# Nanobody variants against nuclear transport factor 2

Target, nuclear transport factor 2: MAESPMWEQVGASFVHLYYRHFDADRVQLSALYTEASCLSWEGEQFQGKSAIMEKMLNLPFQKIQHSITSQDHQPAPDNCILSMVVGQLKVDEEPVMGFHQLFILKNMNDKWICTNDIFRLALYNFA

Starting nanobody (VHH), numbered sequentially along the chain: EVQLVESGGGLVQAGGSLRLSCAASGFHSRVPETDWYRQAPGKQRVVVASITVYVADIYSNSVKGRFTISRDNAKNTVYLQMNSLKPEDTAVYYCAAPEIIKSSRSREYWGQGTQVTVSS

Co-folded model of the target and the binder:
């Protein structure tokens, strides 16, 4: 078993942590963002930790569960990591839906934080 | 063989403290992430704290400010310091360490759990 590249280890660790806490108690995700962070949620943009967390806490559901189907991680310029997640989620008693989410992670003071976050539900044009 | 073993649980009065330990063995290198979960009677298992090499420590809102997760790399052990305990903290506490892999499925290693009981 070969050791994974650093960007894969960091990215996988971040993604695992992210969805575990998103599903359990998403207010605590504020620790993963800064005032320089940007979120796009279904095309709507939020700038800074405060705006991002306000959006997250006002999402219209009581329960959510994410399931990761696949994830990809790449080194990116300026010592950043690009992480892409494809998966499924279930909100309350609604049918399972697919989603895609992209993160840019930046090392700041020996900790990796999310500077960019793009979330989309999976839409099928032929459906 | 990879193993996680919890210890430090017990019976404590409300307002008291306990320190849980999660000792890891069989890993080739430093464990990159350890999560503490708890399962109260009749409830689902939920994450309460996470520590990684790479990312900020994260706590559930119910324990933030009362619990502290930490690690001792020399002993390959993660601790959960639980202060100001409440009866609502009564649960079996588990540590888990995810296996970081490229595939769509990741394996997680789990301890057998340690009981924490907080009497009023």

All structures and outcomes here are computed predictions, and none is confirmed by experiment.

## 1. Y to T at position 54

Following replacement of Y with T at position 54, in CDR2, the complex is predicted to be far less stable. Y54 lies against target Q9, V10 and W112, hydrogen-bonds to Q9 and pairs its backbone with that of W112. With threonine, the binder cannot be placed reliably, probably because the short side chain cannot cover the surface the ring does. The starting nanobody remains the template, the best design so far, on which the next replacement is made.

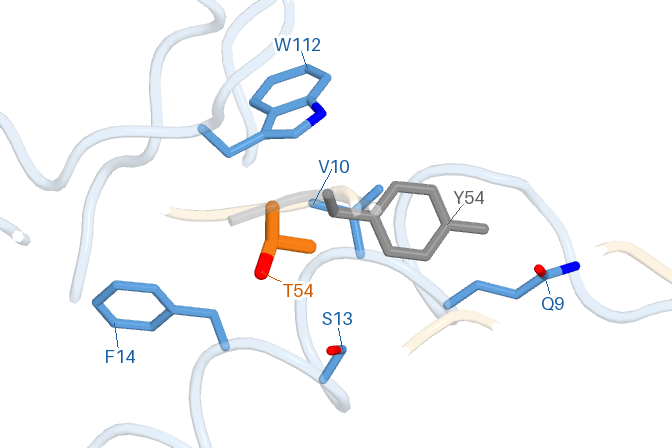
Y to T at position 54, with the old side chain gray, the new one orange, and target Q9, V10, S13, F14 and W112 blue. These views use one predicted model apiece and draw its polar contacts as dashes; the text follows the consensus of the predictions, so the two can differ.

## 2. E to W at position 108

This design models E to W at position 108, in CDR3, and binding appears essentially unaffected. E108 forms a salt bridge with target R20 and a hydrogen bond with target H16. Tryptophan trades both for packing against H16, which binder E33 and P98 no longer rest on. Gains and losses may cancel, and the template keeps E108.

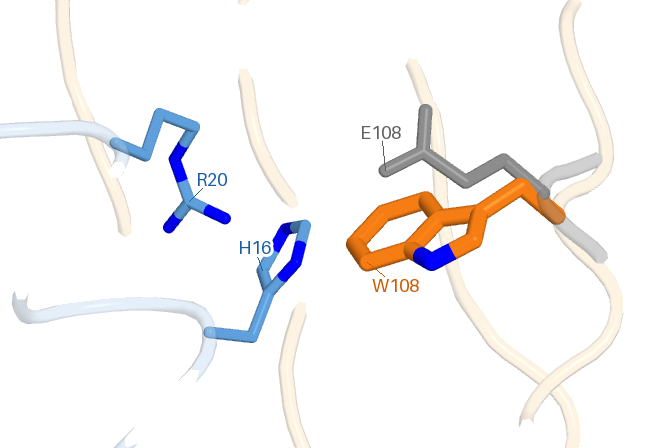
E to W at position 108, beside target H16 and R20.

## 3. S to L at position 104

The binder bearing S to L at position 104, in CDR3, is predicted to perform like the template. S104 touches target T69 and S70 and hydrogen-bonds to the T69 backbone, whereas leucine holds no consistent contact. The serine's interactions therefore seem to contribute little. The replacement is not kept.

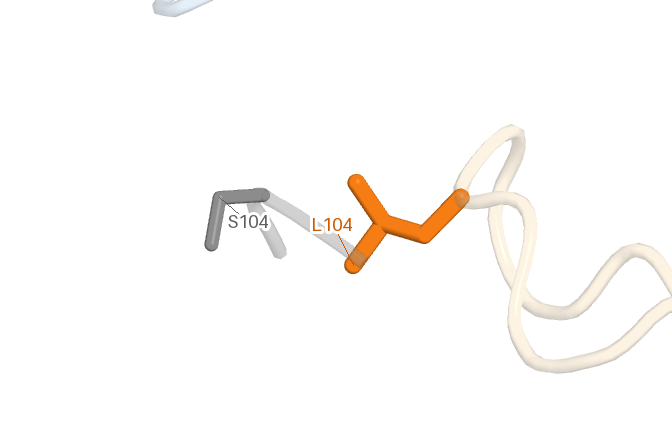
S to L at position 104, with the old binder overlaid on the new pose and no target residue near enough to draw.

## 4. S to N at position 29

Consider S to N at position 29, in CDR1. Relative to the template, predicted affinity is neither raised nor lowered. Both side chains only graze target E3, which suggests a peripheral position. Elsewhere, binder I100 gains contact with target H16, and binder K64 loses its hydrogen bond to target Q28. S29 stays.

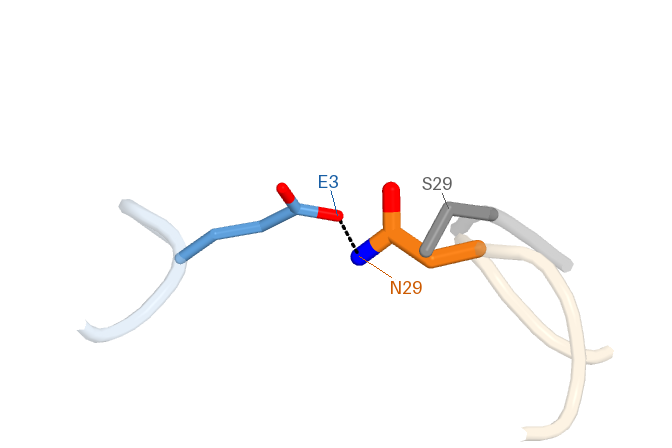
S to N at position 29, near target E3.

## 5. D to Y at position 35

Predicted affinity after D to Y at position 35, in CDR1, stands above that of the template. The aspartate scarcely reaches target H16, while tyrosine packs against L17 and R20 on the same helix. The ring probably fills space that the short acid leaves open. Binder E33, I58 and I100 also gain contacts, although the backbone of binder N61 loses a hydrogen bond to target D25. This design becomes the template.

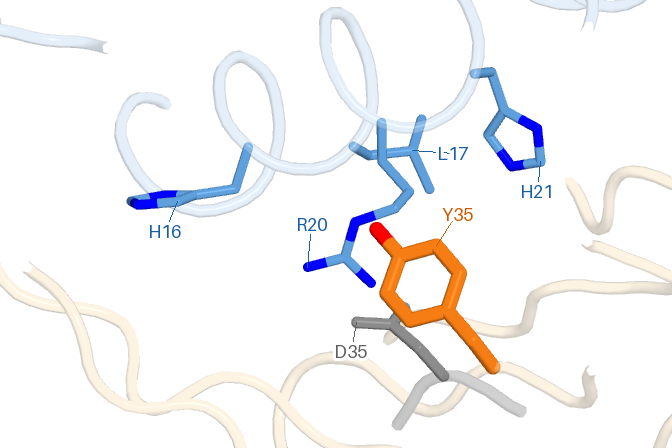
D to Y at position 35, facing target H16, L17, R20 and H21.

## 6. I to P at position 101

With I to P at position 101, in CDR3, the modeled complex is less stable. Isoleucine only brushes target Q71, and the proline design adds a backbone hydrogen bond to it. Binder P98 gains packing with target R20, while binder K102 loses its packing with target E8. These contacts do not clearly explain the decline, though proline may restrict the loop unfavorably. I101 stays.

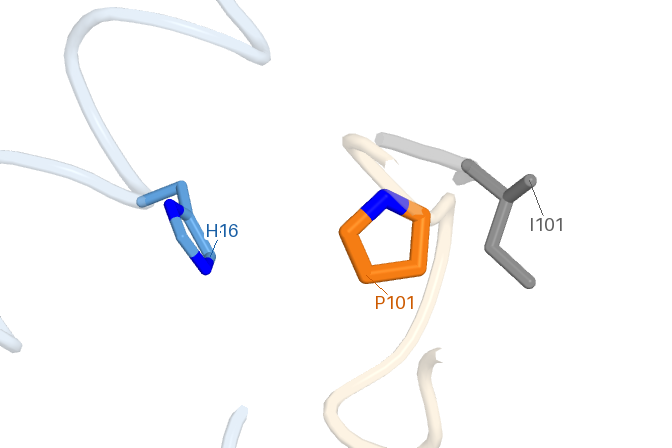
I to P at position 101, shown with target H16.

## 7. E to I at position 33

The replacement modeled here is E to I at position 33, in CDR1, and it appears to enhance binding. In the template, E33 touches and hydrogen-bonds to target S13. Isoleucine gives up that bond but packs against both S13 and H16. A nonpolar side chain plausibly suits this helix face better than a carboxylate, which is costly to withdraw from water. I33 joins Y35 in the template.

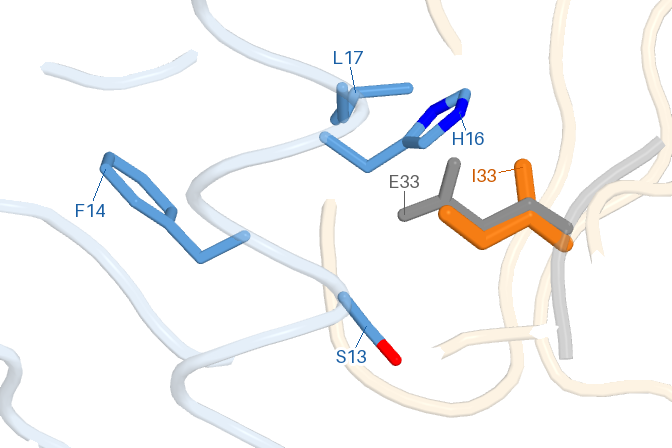
E to I at position 33, beside target S13, F14, H16 and L17.

## 8. S to M at position 50

The design carrying S to M at position 50, in CDR2, is predicted to underperform the template by a wide margin. S50 hydrogen-bonds to target H21, and with methionine no dependable binding pose emerges. Methionine lacks the hydroxyl and is probably too long for the space. The template keeps S50.

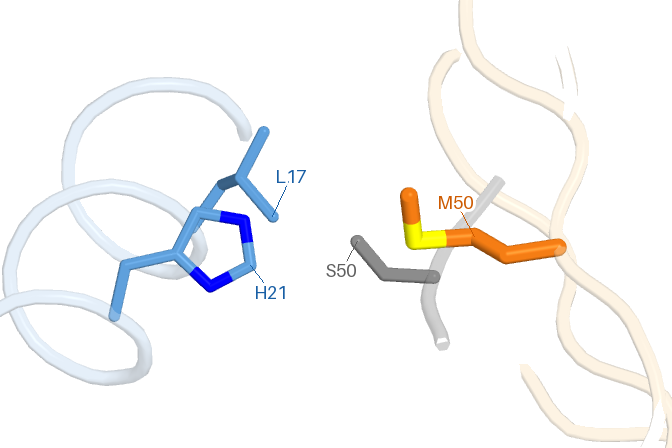
S to M at position 50, near target L17 and H21.

## 9. T to I at position 52

Take T to I at position 52, also in CDR2. Relative to the template, expected affinity is sharply lowered. T52 rests against target L17, but the isoleucine design has no well-defined position on the target. That contact alone does not explain the loss. The extra bulk may not fit, or the threonine hydroxyl may help shape the loop. T52 is retained.

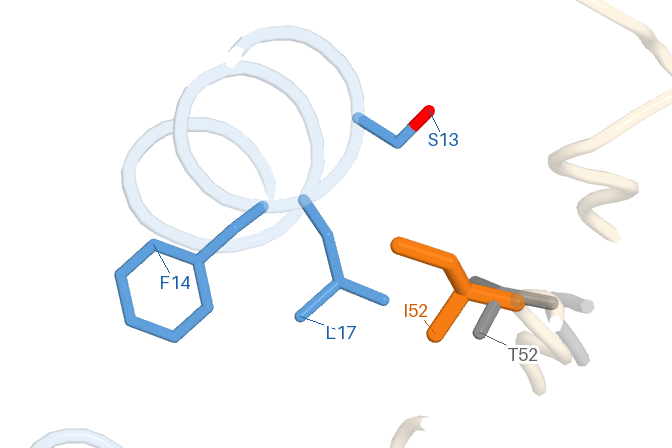
T to I at position 52, beside target S13, F14 and L17.

## 10. I to R at position 58

Computed affinity after I to R at position 58, in CDR2, falls far below that of the template. I58 nestles among target L17, H21, Q28 and L32, and the arginine design yields no trustworthy pose. A long, charged side chain is probably hard to accommodate in this leucine-lined patch. I58 stays.

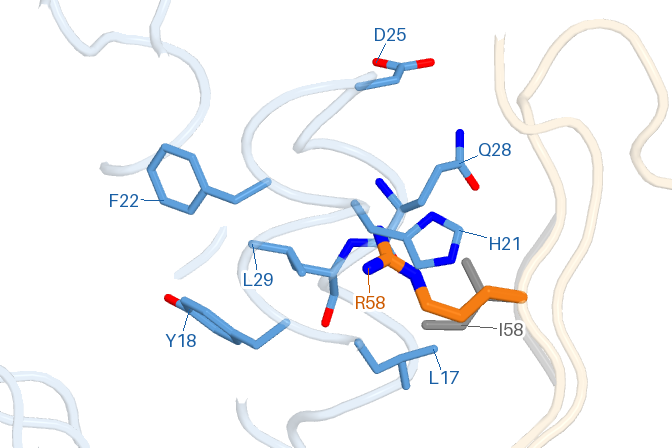
I to R at position 58, with the variant overlaid on the earlier design's pose, among target L17, Y18, H21, F22, D25, Q28 and L29.

## 11. I to M at position 100

Following I to M at position 100, in CDR3, the complex is predicted to be about equally stable. Isoleucine contacts target A12, S13 and H16, and methionine only A12, so the other two contacts seem dispensable at this position. The template is unchanged.

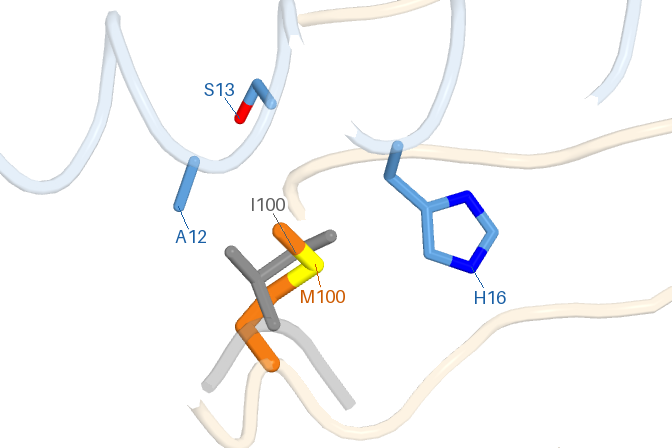
I to M at position 100, near target A12, S13 and H16.

## 12. V to F at position 55

What is modeled in this case is V to F at position 55, in CDR2, and it appears to strengthen binding. Valine touches target F14 and L17. Phenylalanine keeps both and also reaches target V10, S13, L32 and W112. The ring seems to fill a largely hydrophobic pocket, outweighing a hydrogen bond lost between binder N61 and target Q28. F55 is carried forward with I33 and Y35.

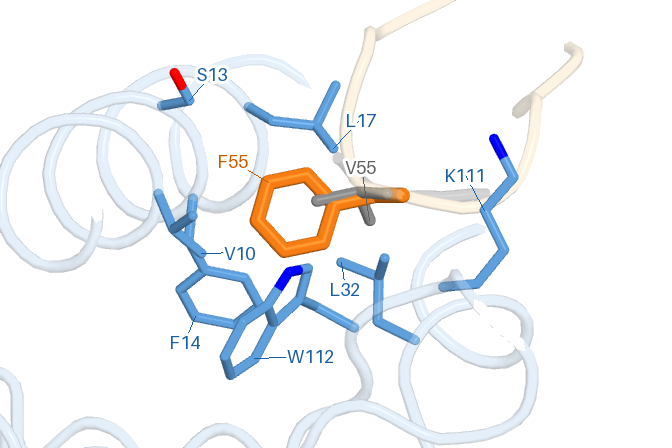
V to F at position 55, among target V10, S13, F14, L17, L32, K111 and W112.

## 13. Y to Q at position 35

The binder bearing Y to Q at position 35 is predicted to underperform the template. Here Y35 hydrogen-bonds to target H16 and packs against H16 and R20. Glutamine preserves only the hydrogen bond, suggesting that the ring's packing matters. Contacts also shift elsewhere: binder S60 and N61 gain some, while I100 loses target H16 and K102 loses its salt bridge to target E8. Y35 stays.

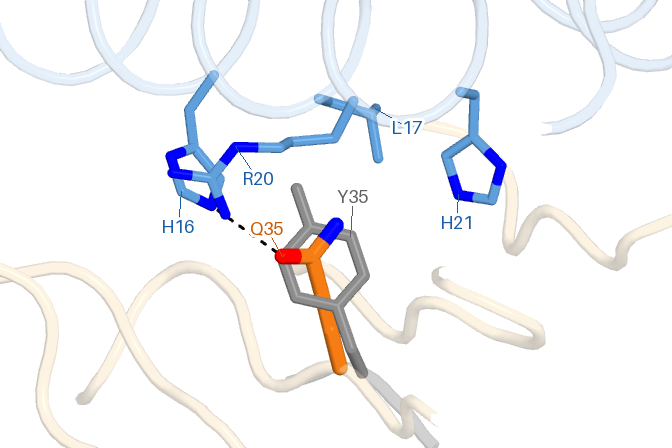
Y to Q at position 35, facing target H16, L17, R20 and H21.

## 14. H to K at position 28

Consider H to K at position 28, in CDR1. Predicted affinity is much the same as the template's. Histidine lies against target M1, while lysine finds no lasting partner. Contact with a chain end, which is often mobile, probably counts for little. H28 is retained.

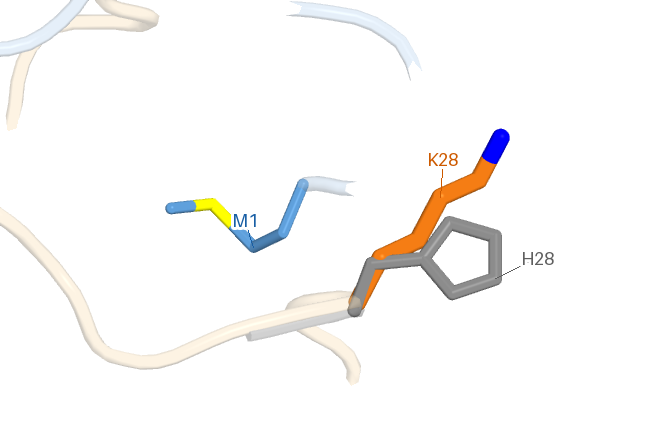
H to K at position 28, near target M1.

## 15. S to V at position 106

Modeled affinity after S to V at position 106, in CDR3, stands level with that of the template. Either residue merely skims target H16. Binder Y35 and S103 gain hydrogen bonds, while the I100 contact and K102 salt bridge lost in design 13 disappear again. Their loss without a net penalty here hints that the missing ring explains that earlier decline. S106 stays.

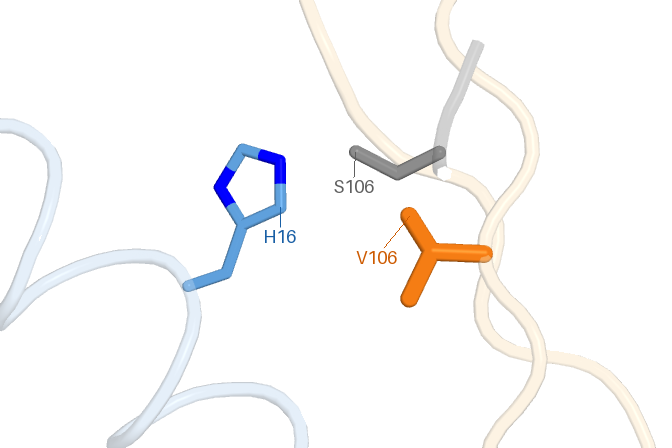
S to V at position 106, beside target H16.

## The final template

The best design combines E to I at position 33, D to Y at position 35 and V to F at position 55. It is predicted to bind far better than the starting nanobody, through a confidently modeled interface.

Final sequence: EVQLVESGGGLVQAGGSLRLSCAASGFHSRVPITYWYRQAPGKQRVVVASITVYFADIYSNSVKGRFTISRDNAKNTVYLQMNSLKPEDTAVYYCAAPEIIKSSRSREYWGQGTQVTVSS

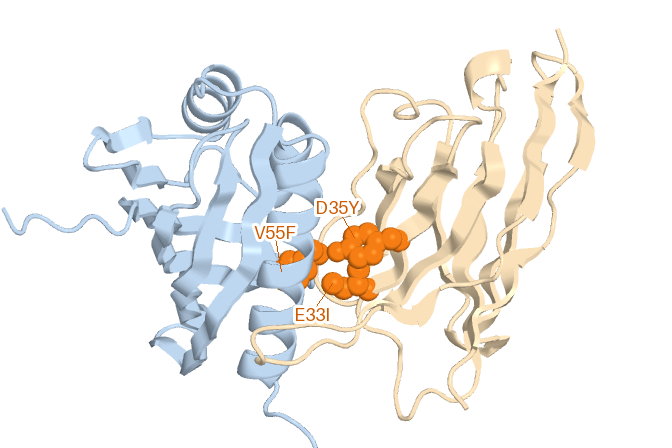
The final complex, with the target pale blue, the binder pale orange and the side chains that differ from the start as orange spheres.

## What this target wants from a binder

The predictions favor close packing of CDR1 and CDR2 against the target helix spanning Q9 to H21, together with nearby L32 and W112. On the binder, they favor a nonpolar side chain at 33, aromatic rings at 35, 54 and 55, small hydroxyl-bearing residues at 50 and 52, and isoleucine at 58.

They argue against acids at 33 and 35, removing the ring at 35 or 54, larger nonpolar residues at 50 or 52, arginine at 58 and proline at 101. The replacements tried at 28, 29, 100, 104, 106 and 108 make little predicted difference, so those positions appear more tolerant.